Interviewer: The target is the DUF4912 domain-containing protein from Clostridium.

Target sequence: MRGDEKTSLVLMVQNSHRIFCYYNVSSMTVKEFEDRYGEALWINSKPVIKVYSVENGIGKNIKTILVDPFADSWYIDIEKDDMDLFVKLGRIISGNKFVEFAVSNTVTTPRNSKSLDNSLYFLDVSQTDISNLKKEFSNNFTRGKKN

Starting minibinder: MIRVIIRREGSDKPYIMEEDDDSIIERAVARVSKDKAEVVSFIVNELLKEFPTVLVRISGFFLTIKRV

Modelled complex:
């Protein structure tokens, strides 16, 4: 039983219609999956993120996303604004059975408006060299024009 | 107060730094990418003026940087 190692799944709001999650599937989770279903099924199962809305205390699955098996983060587009959302990370095995690895925190997306959505900014510089970083900075979307 | 949570992609073990000094950001980025630390930290400091949380993906790590 147990150990301290757990799969993590964190959900963040980017704007009224887009949320972002990042996750890491722990080695313990993979081992538990393989012990129960066999090693071959890990490769042959499909990694998914299930998106749930919360309305009146009830979670409803509103979207299921097949993700790249090597991805560790995912942008999720949501049709409606002003929603309470959480996600589950797991795998679908044969017979459409969902094996859950983790459940995220719950977030609330803001109402859709022309005003800036300021909850989180995701900056991906994993594929960017220093010169391209300077170019991105000069685009002024991060400019502090006052100070 | 700035909190930085550093997590290698695929790991559930974060390293947490927390200080009341913006220089923490450059030091945190330098732990994973010395070459990009100055430029990335400058960009993150500018972003924090408009966003309470900045998530950076860099060199196989995620850094969650927030004003707490």
């Amino acid at each position: 039983m147990r150990g301290d190692e757990k799969t993590s799944l964190v959900l963040m709001v980017q704007n009224s219609h887009r949320i972002f999650c990042y996750y890491n599937v722990s080695s313990m989770t993979v081992k538990e999956f393989e012990d129960r279903y066999g090693e071959a099924l890990w490769i042959n199962s499909k990694p998914v993120i299930k998106v749930y809305s919360v309305e009146n205390g009830i979670g409803k699955n509103i979207k299921t996303i097949l993700v790249d098996p090597f991805a560790d983060s995912w942008y999720i587009d949501i049709e409606k604004d002003d929603m309470d959302l959480f996600v589950k990370l797991g795998r679908i095995i044969s017979g459409n059975k969902f094996v859950e690895f983790a459940v995220s925190n719950t977030v609330t997306t803001p109402r859709n408006s022309k005003s800036l959505d300021n909850s989180l900014y995701f900056l991906d510089v994993s594929q960017t060299d220093i010169s391209n970083l300077k170019k991105e900075f000069s685009n002024n979307f991060t400019r502090g024009k006052k100070n | 107060m700035i909190r930085v949570i550093i997590r290698r992609e695929g790991s559930d073990k974060p390293y947490i730094m927390e200080e009341d000094d913006d220089s923490i950001i450059e030091r945190a980025v330098a732990r994973v990418s010395k070459d990009k630390a100055e430029v990335v930290s400058f960009i993150v400091n500018e972003l924090l003026k408009e966003f309470p949380t900045v998530l950076v993906r860099i060199s196989g790590f995620f850094l969650t940087i927030k004003r707490v």

Designer: All structures and binding effects here are computed, not measured.

Interviewer: What does R7K+K36L+A37Y+L47Q do? In the binder's second helix, Lys36 hydrogen-bonds to the backbone of target Val125 and Thr128, and Leu47 lies against target Tyr121 and Phe141. Arg7 and Ala37 make no lasting contact.

Designer: It comes out level in the prediction, so the baseline stays. The binder shifts, Leu36 meets target Ile130 and Leu133, and Gln47 hydrogen-bonds to target Tyr75. Gains and losses may cancel.

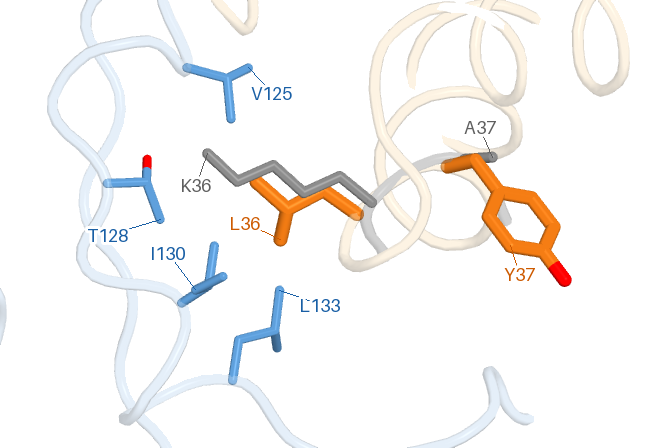
K36L and A37Y near target Val125, Thr128, Ile130 and Leu133, with old side chains gray, new ones orange and target residues blue. These views use one predicted model apiece and draw its polar contacts as dashes; the text follows the consensus of the predictions, so the two can differ.

Interviewer: And D12H+K36M+K49N? Of these binder residues, only Lys36 holds the target steadily.

Designer: Again the prediction is about even, and nothing is kept. Met36 rests on target Ile130 in a shifted pose. Both variants suggest that the lysine's hydrogen bonds are replaceable.

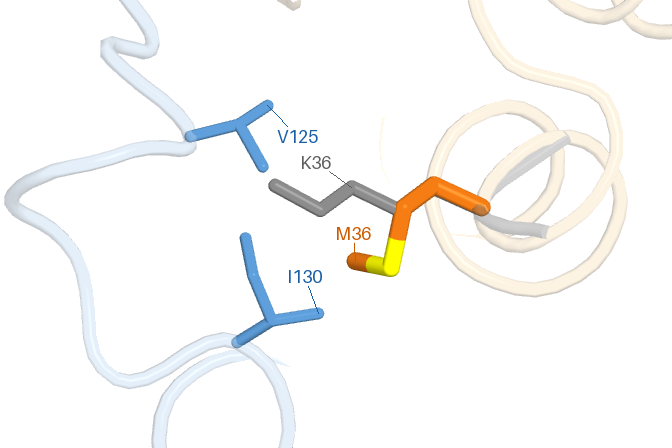
K36M beside target Val125 and Ile130.

Interviewer: How about R7Q+I43M+P52S? The binder's Arg7, on strand one, has no steady partner, helical Ile43 touches target Phe137, and loop residue Pro52 touches target Ser119.

Designer: This variant comes out ahead in the prediction and becomes the baseline. Gln7 hydrogen-bonds to target Ser104 and Thr106, Met43 also reaches target Leu123, and Ser52 hydrogen-bonds to target Ser119. The pose moves, pairing binder Arg3 with target Asp84 in a salt bridge. Any of the three substitutions could be helping.

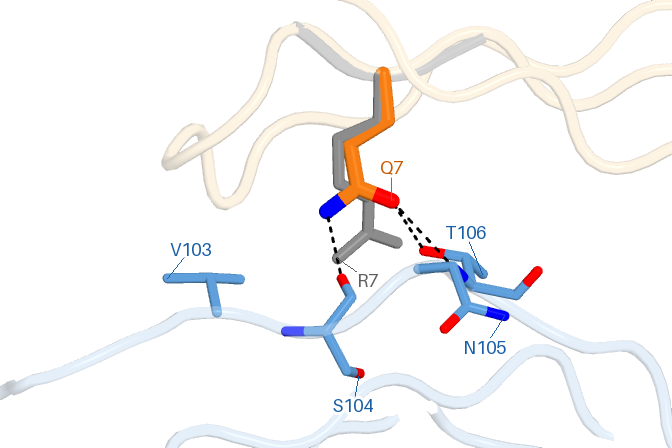
R7Q beside target Ser104, Asn105 and Thr106.

Interviewer: What about D35E+L55V+F61H+T64M? Binder Leu55, on strand three, pairs with the target's backbone and touches its Asn105, Leu120 and Phe122. Thr64, on strand four, hydrogen-bonds to target Thr106. Asp35 grazes the target, and Phe61 has no steady contact.

Designer: The prediction puts it ahead, and all four carry forward. Val55 keeps the leucine's partners, Met64 leans on target Thr106, and binder Lys66 gains target Thr108. Valine favors strands and may steady the pairing, though its share isn't isolated.

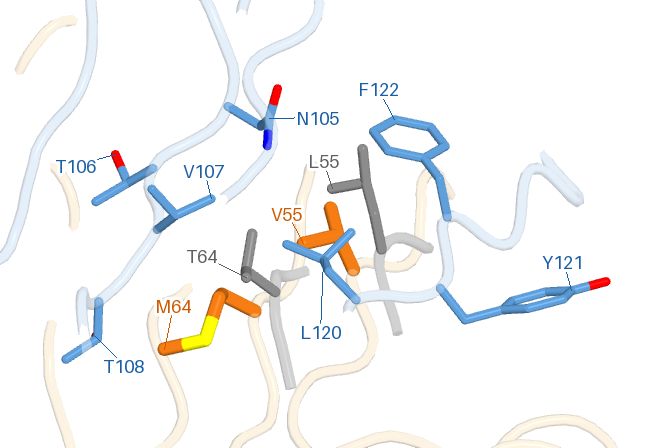
L55V and T64M with target Asn105, Thr106, Leu120 and Phe122.

Interviewer: Take E38H+V39L+E50L, all in the binder's second helix. Val39 sits against target Leu133 and Phe137, Glu50 brushes target Ser119, and Glu38 has no regular partner.

Designer: It falls far behind in the prediction. Leu39 trades target Phe137 for Ile130 and Lys134, and the binder's first strand loses its hold on target Asp84 and Thr106. Leucine's shape may move the helix, but removing two negative charges could also matter.

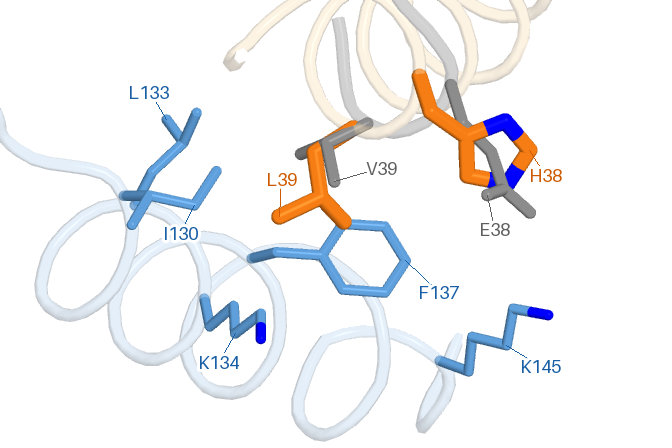
V39L and E38H near target Ile130, Leu133, Lys134 and Phe137.

Interviewer: What if V55I is the only substitution? Binder Val55 touches target Asn105, Leu120 and Phe122.

Designer: That comes out behind in the prediction. Ile55 keeps the backbone pairing but swaps target Asn105 for Phe20, and binder Arg3 loses its salt bridge as the pose shifts. Both side chains favor strands, so the extra carbon is the likely problem.

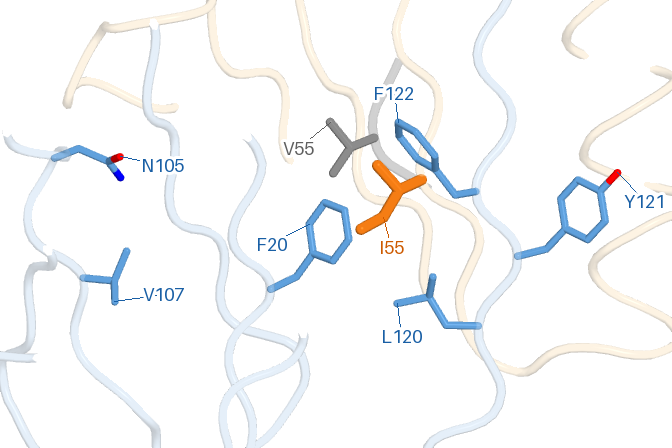
V55I among target Phe20, Asn105, Leu120 and Phe122.

Interviewer: How does R3A+R57N+I58T fare? Binder Arg3 bridges to target Asp84. On strand three, Arg57 pairs with the target's backbone and forms a salt bridge with its Asp124, while Ile58 covers its Val125.

Designer: Far behind in the prediction, with no reliable placement of the binder. There are no new contacts to interpret, though losing two salt bridges and a hydrophobic side chain is a plausible cause.

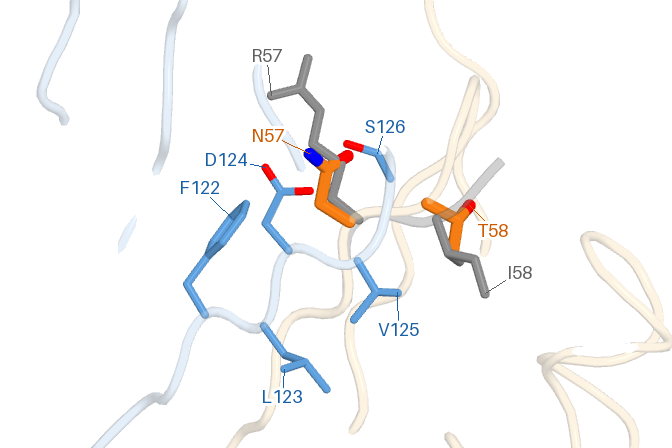
R57N and I58T, laid onto the baseline pose, along target Phe122 through Ser126.

Interviewer: And R3A alone, removing the binder's charged partner for target Asp84?

Designer: This too lands far behind in the prediction. Ala3 makes no lasting contact, and binder Ile5 and Gln7 lose contacts as the pose slides. Arginine seems to support this arrangement of strand one. Its loss alone could account for the previous result, leaving the other two substitutions unjudged.

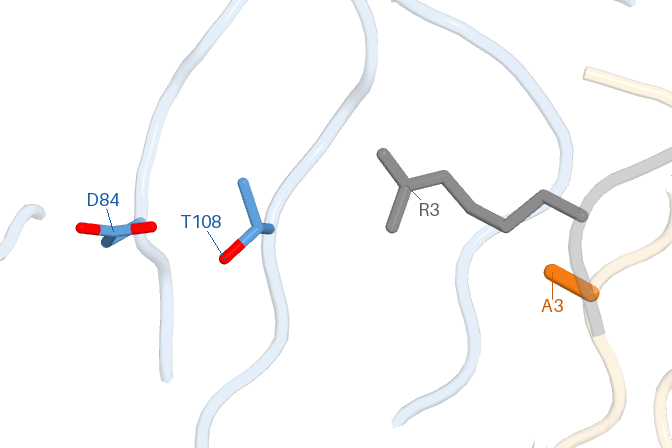
R3A near target Asp84 and Thr108.

Interviewer: What comes of I5T+M43I+F51Y+V55L? Binder Ile5 touches target Asp84 and Thr106, Met43 touches target Leu123 and Phe141, and Phe51 lies along target Ser119 through Tyr121. Val55 sits as before.

Designer: The variant finishes behind in the prediction. Thr5 moves to target Met12, Ile43 adds target Phe137, and Tyr51 keeps the same neighbors. Leu55 gains target Phe20 but loses Asn105 and Leu120. Extra bulk there is one suspect, given the isoleucine result.

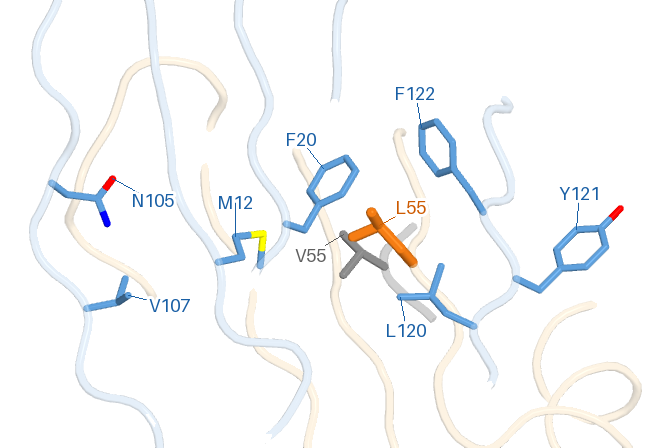
V55L with target Phe20, Asn105, Leu120 and Phe122.

Interviewer: Consider I5T+V39I+K66Q. Binder Ile5 again starts on target Asp84 and Thr106, Val39 on target Leu133 and Phe137, and Lys66 on target Thr108.

Designer: It comes out ahead in the prediction, giving a new baseline. The binder resettles, with Thr5 on target Met12, Ile39 on target Leu133 and Lys134, and Gln66 hydrogen-bonded to the backbone of target Gln14. Binder Arg3 loses its salt bridge, so that bond isn't needed in every pose. The new contacts may compensate, but no single substitution can be credited.

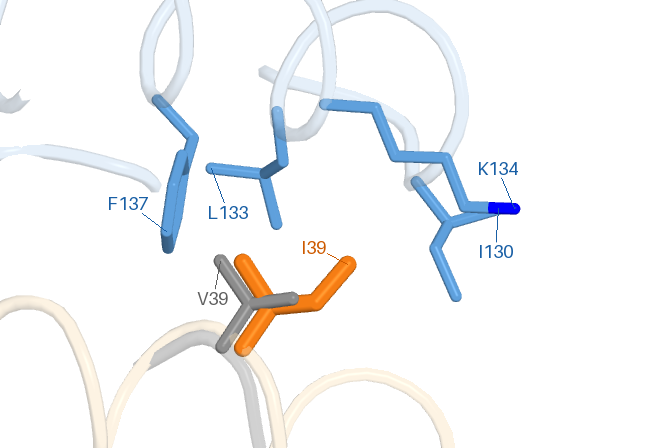
V39I beside target Ile130, Leu133, Lys134 and Phe137.

Interviewer: What about T5I+F51Y+S52P+M64S? Binder Thr5 touches target Met12, and Met64 spans target Met12 through Gln14. In the binder's loop, Phe51 follows target Ser119 through Tyr121, and Ser52 hydrogen-bonds to target Asp117 and Ser119.

Designer: The prediction leaves it far behind. Ile5 and Ser64 move to target Thr106, Tyr51 loses target Leu120, and Pro52 makes no hydrogen bonds. Proline lacks both a hydroxyl and a backbone NH, which could loosen the loop. Giving up the Met12 patch may hurt too.

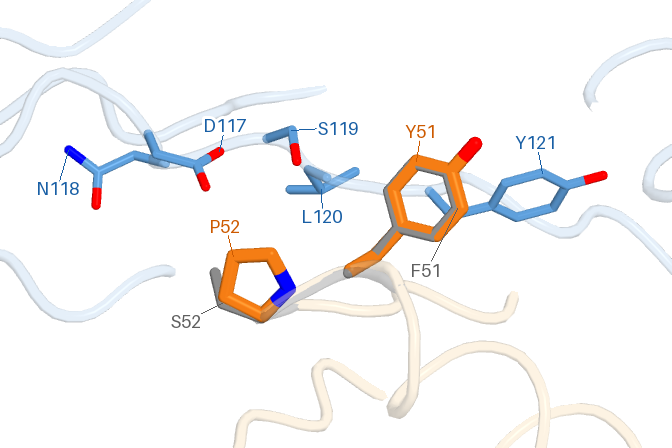
S52P and F51Y along target Asp117 through Tyr121.

Interviewer: And F62G? On the binder's fourth strand, Phe62 contacts target Val10, Met12, Phe20, Tyr22 and Phe122.

Designer: It moves ahead in the prediction and becomes the baseline. The backbone of Gly62 hydrogen-bonds to target Tyr22, as does binder Glu9, and binder Thr53 gains a hydrogen bond to target Gln14. Despite its many contacts, the ring may have crowded this surface and kept polar partners apart.

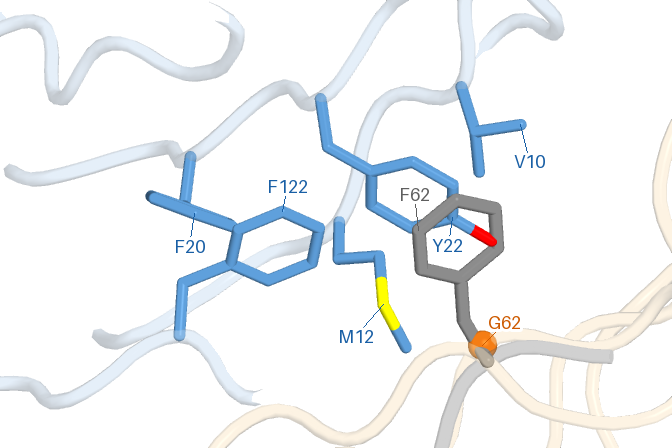
F62G facing target Val10, Met12, Phe20, Tyr22 and Phe122.

Interviewer: What happens with F42G+E46D+L63F? In the binder's helix, Phe42 rests on target Phe137 and Glu46 on target Phe141. Leu63 only skims target Met12.

Designer: The prediction is essentially unchanged, so the baseline stands. Gly42 hardly reaches the target and Phe63 remains marginal, while Asp46 forms a salt bridge with target Arg143 and hydrogen-bonds to the nearby backbone. Those polar gains may offset the missing ring.

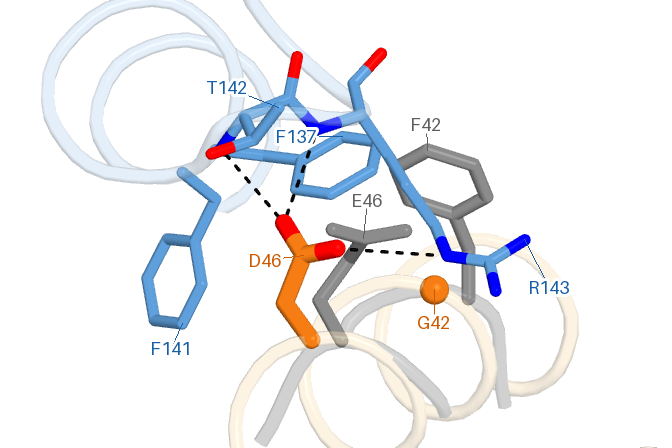
E46D and F42G near target Phe137, Phe141, Thr142 and Arg143.

Interviewer: How about M43Y+S52H+V55Y? Binder Met43 touches target Leu123, Phe137 and Phe141, Ser52 bonds to target Asp117 and Ser119, and Val55 now meets target Phe20, Tyr22, Leu120 and Phe122.

Designer: Here the variant drops far behind in the prediction. Tyr43 keeps the same partners, His52 loses serine's side-chain hydrogen bonds, and Tyr55 trades target Tyr22 for Met12. Three larger side chains may overfill the interface, consistent with the other enlargements at binder position 55.

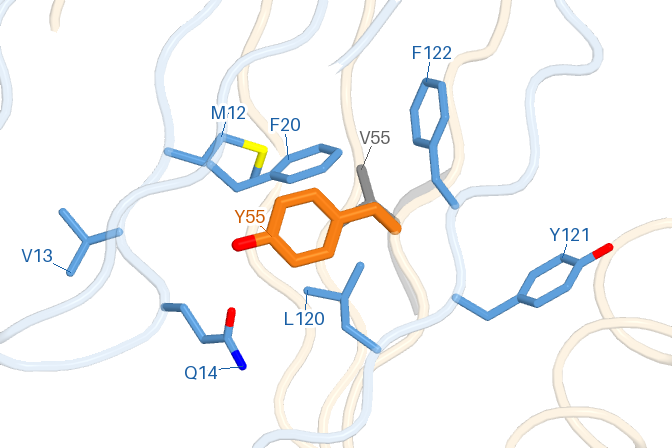
V55Y among target Met12, Phe20, Leu120 and Phe122.

Interviewer: And F51Y by itself, where the binder's ring lies along target Ser119, Leu120 and Tyr121?

Designer: It comes out neither ahead nor behind in the prediction, and Phe51 stays. Tyrosine makes the same contacts, so its hydroxyl seems tolerated and probably didn't drive the earlier setbacks.

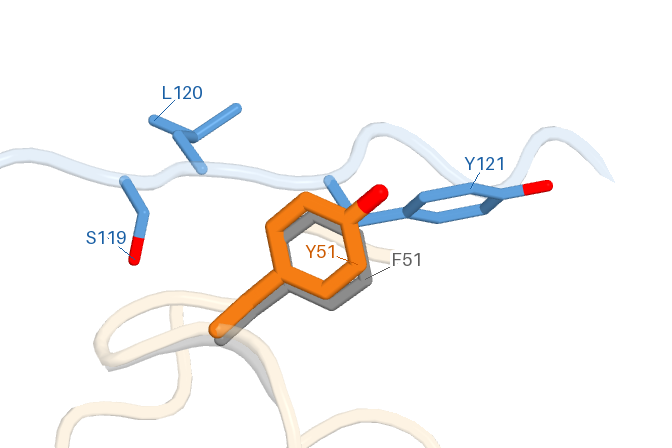
F51Y against target Ser119, Leu120 and Tyr121.

Interviewer: What does E9L+T53I+S59T do? Binder Glu9 hydrogen-bonds to target Tyr22, Thr53 hydrogen-bonds to target Gln14, and Ser59 lightly touches target Ser126.

Designer: It ends up far behind in the prediction. Leu9 touches only target Ser8, Ile53 keeps its backbone pairing but loses the bond to target Gln14, and Thr59 changes little. Replacing two polar partners with hydrocarbon probably costs predicted binding, though their effects aren't separated.

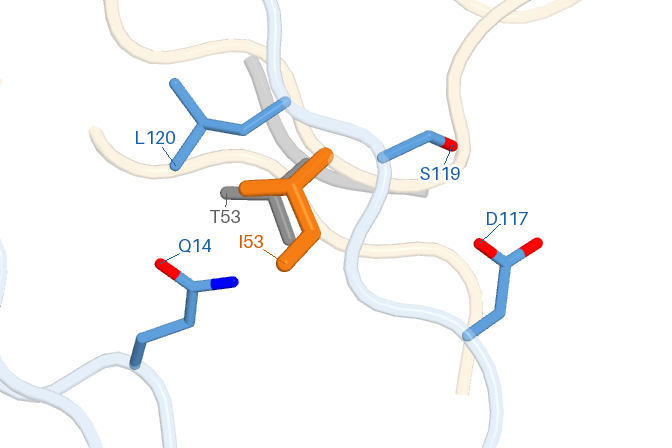
T53I near target Gln14, Ser119 and Leu120.

Interviewer: Which design is best overall?

Designer: The baseline reached with F62G, which is far ahead of the start in the prediction and has a confidently modelled interface. It carries I5T+R7Q+D35E+V39I+I43M+P52S+L55V+F61H+F62G+T64M+K66Q.

Final sequence: MIRVTIQREGSDKPYIMEEDDDSIIERAVARVSKEKAEIVSFMVNELLKEFSTVVVRISGHGLMIQRV

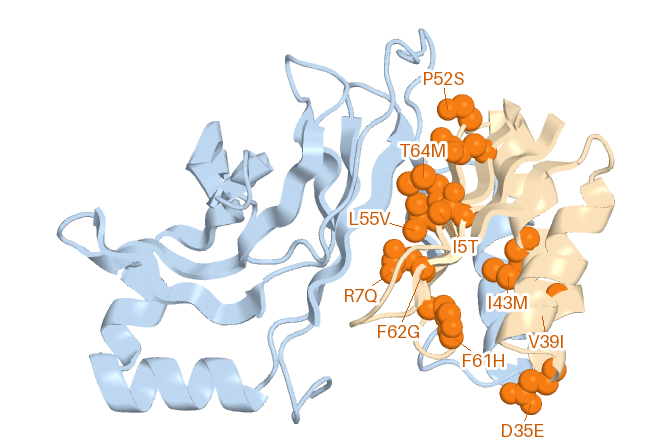
The whole final complex, with the target pale blue, the binder pale orange and side chains that differ from the start as orange spheres.

Interviewer: So what does this target want from a binder?

Designer: The predictions favor a strand, binder residues 53 to 57, paired with the backbone of target Ser119 through Ser126. They favor a compact valine at binder position 55, and the best design keeps Arg57 opposite target Asp124. Alongside, the binder's helix lays hydrophobic Ile39, Met43 and Leu47 over target Tyr121, Leu123, Leu133, Phe137 and Phe141, while its Met64 covers target Met12.

Around that core, they favor hydrogen-bonding side chains at binder positions 9, 52, 53 and 66, facing target Tyr22, Ser119 and Gln14, though that evidence comes from combined substitutions. Glycine beats phenylalanine at binder position 62, and either phenylalanine or tyrosine suits 51. The predictions argue against enlarging Val55 or trimming Arg3 to alanine and, less certainly, against proline at 52 or hydrophobic replacements at 9 and 53.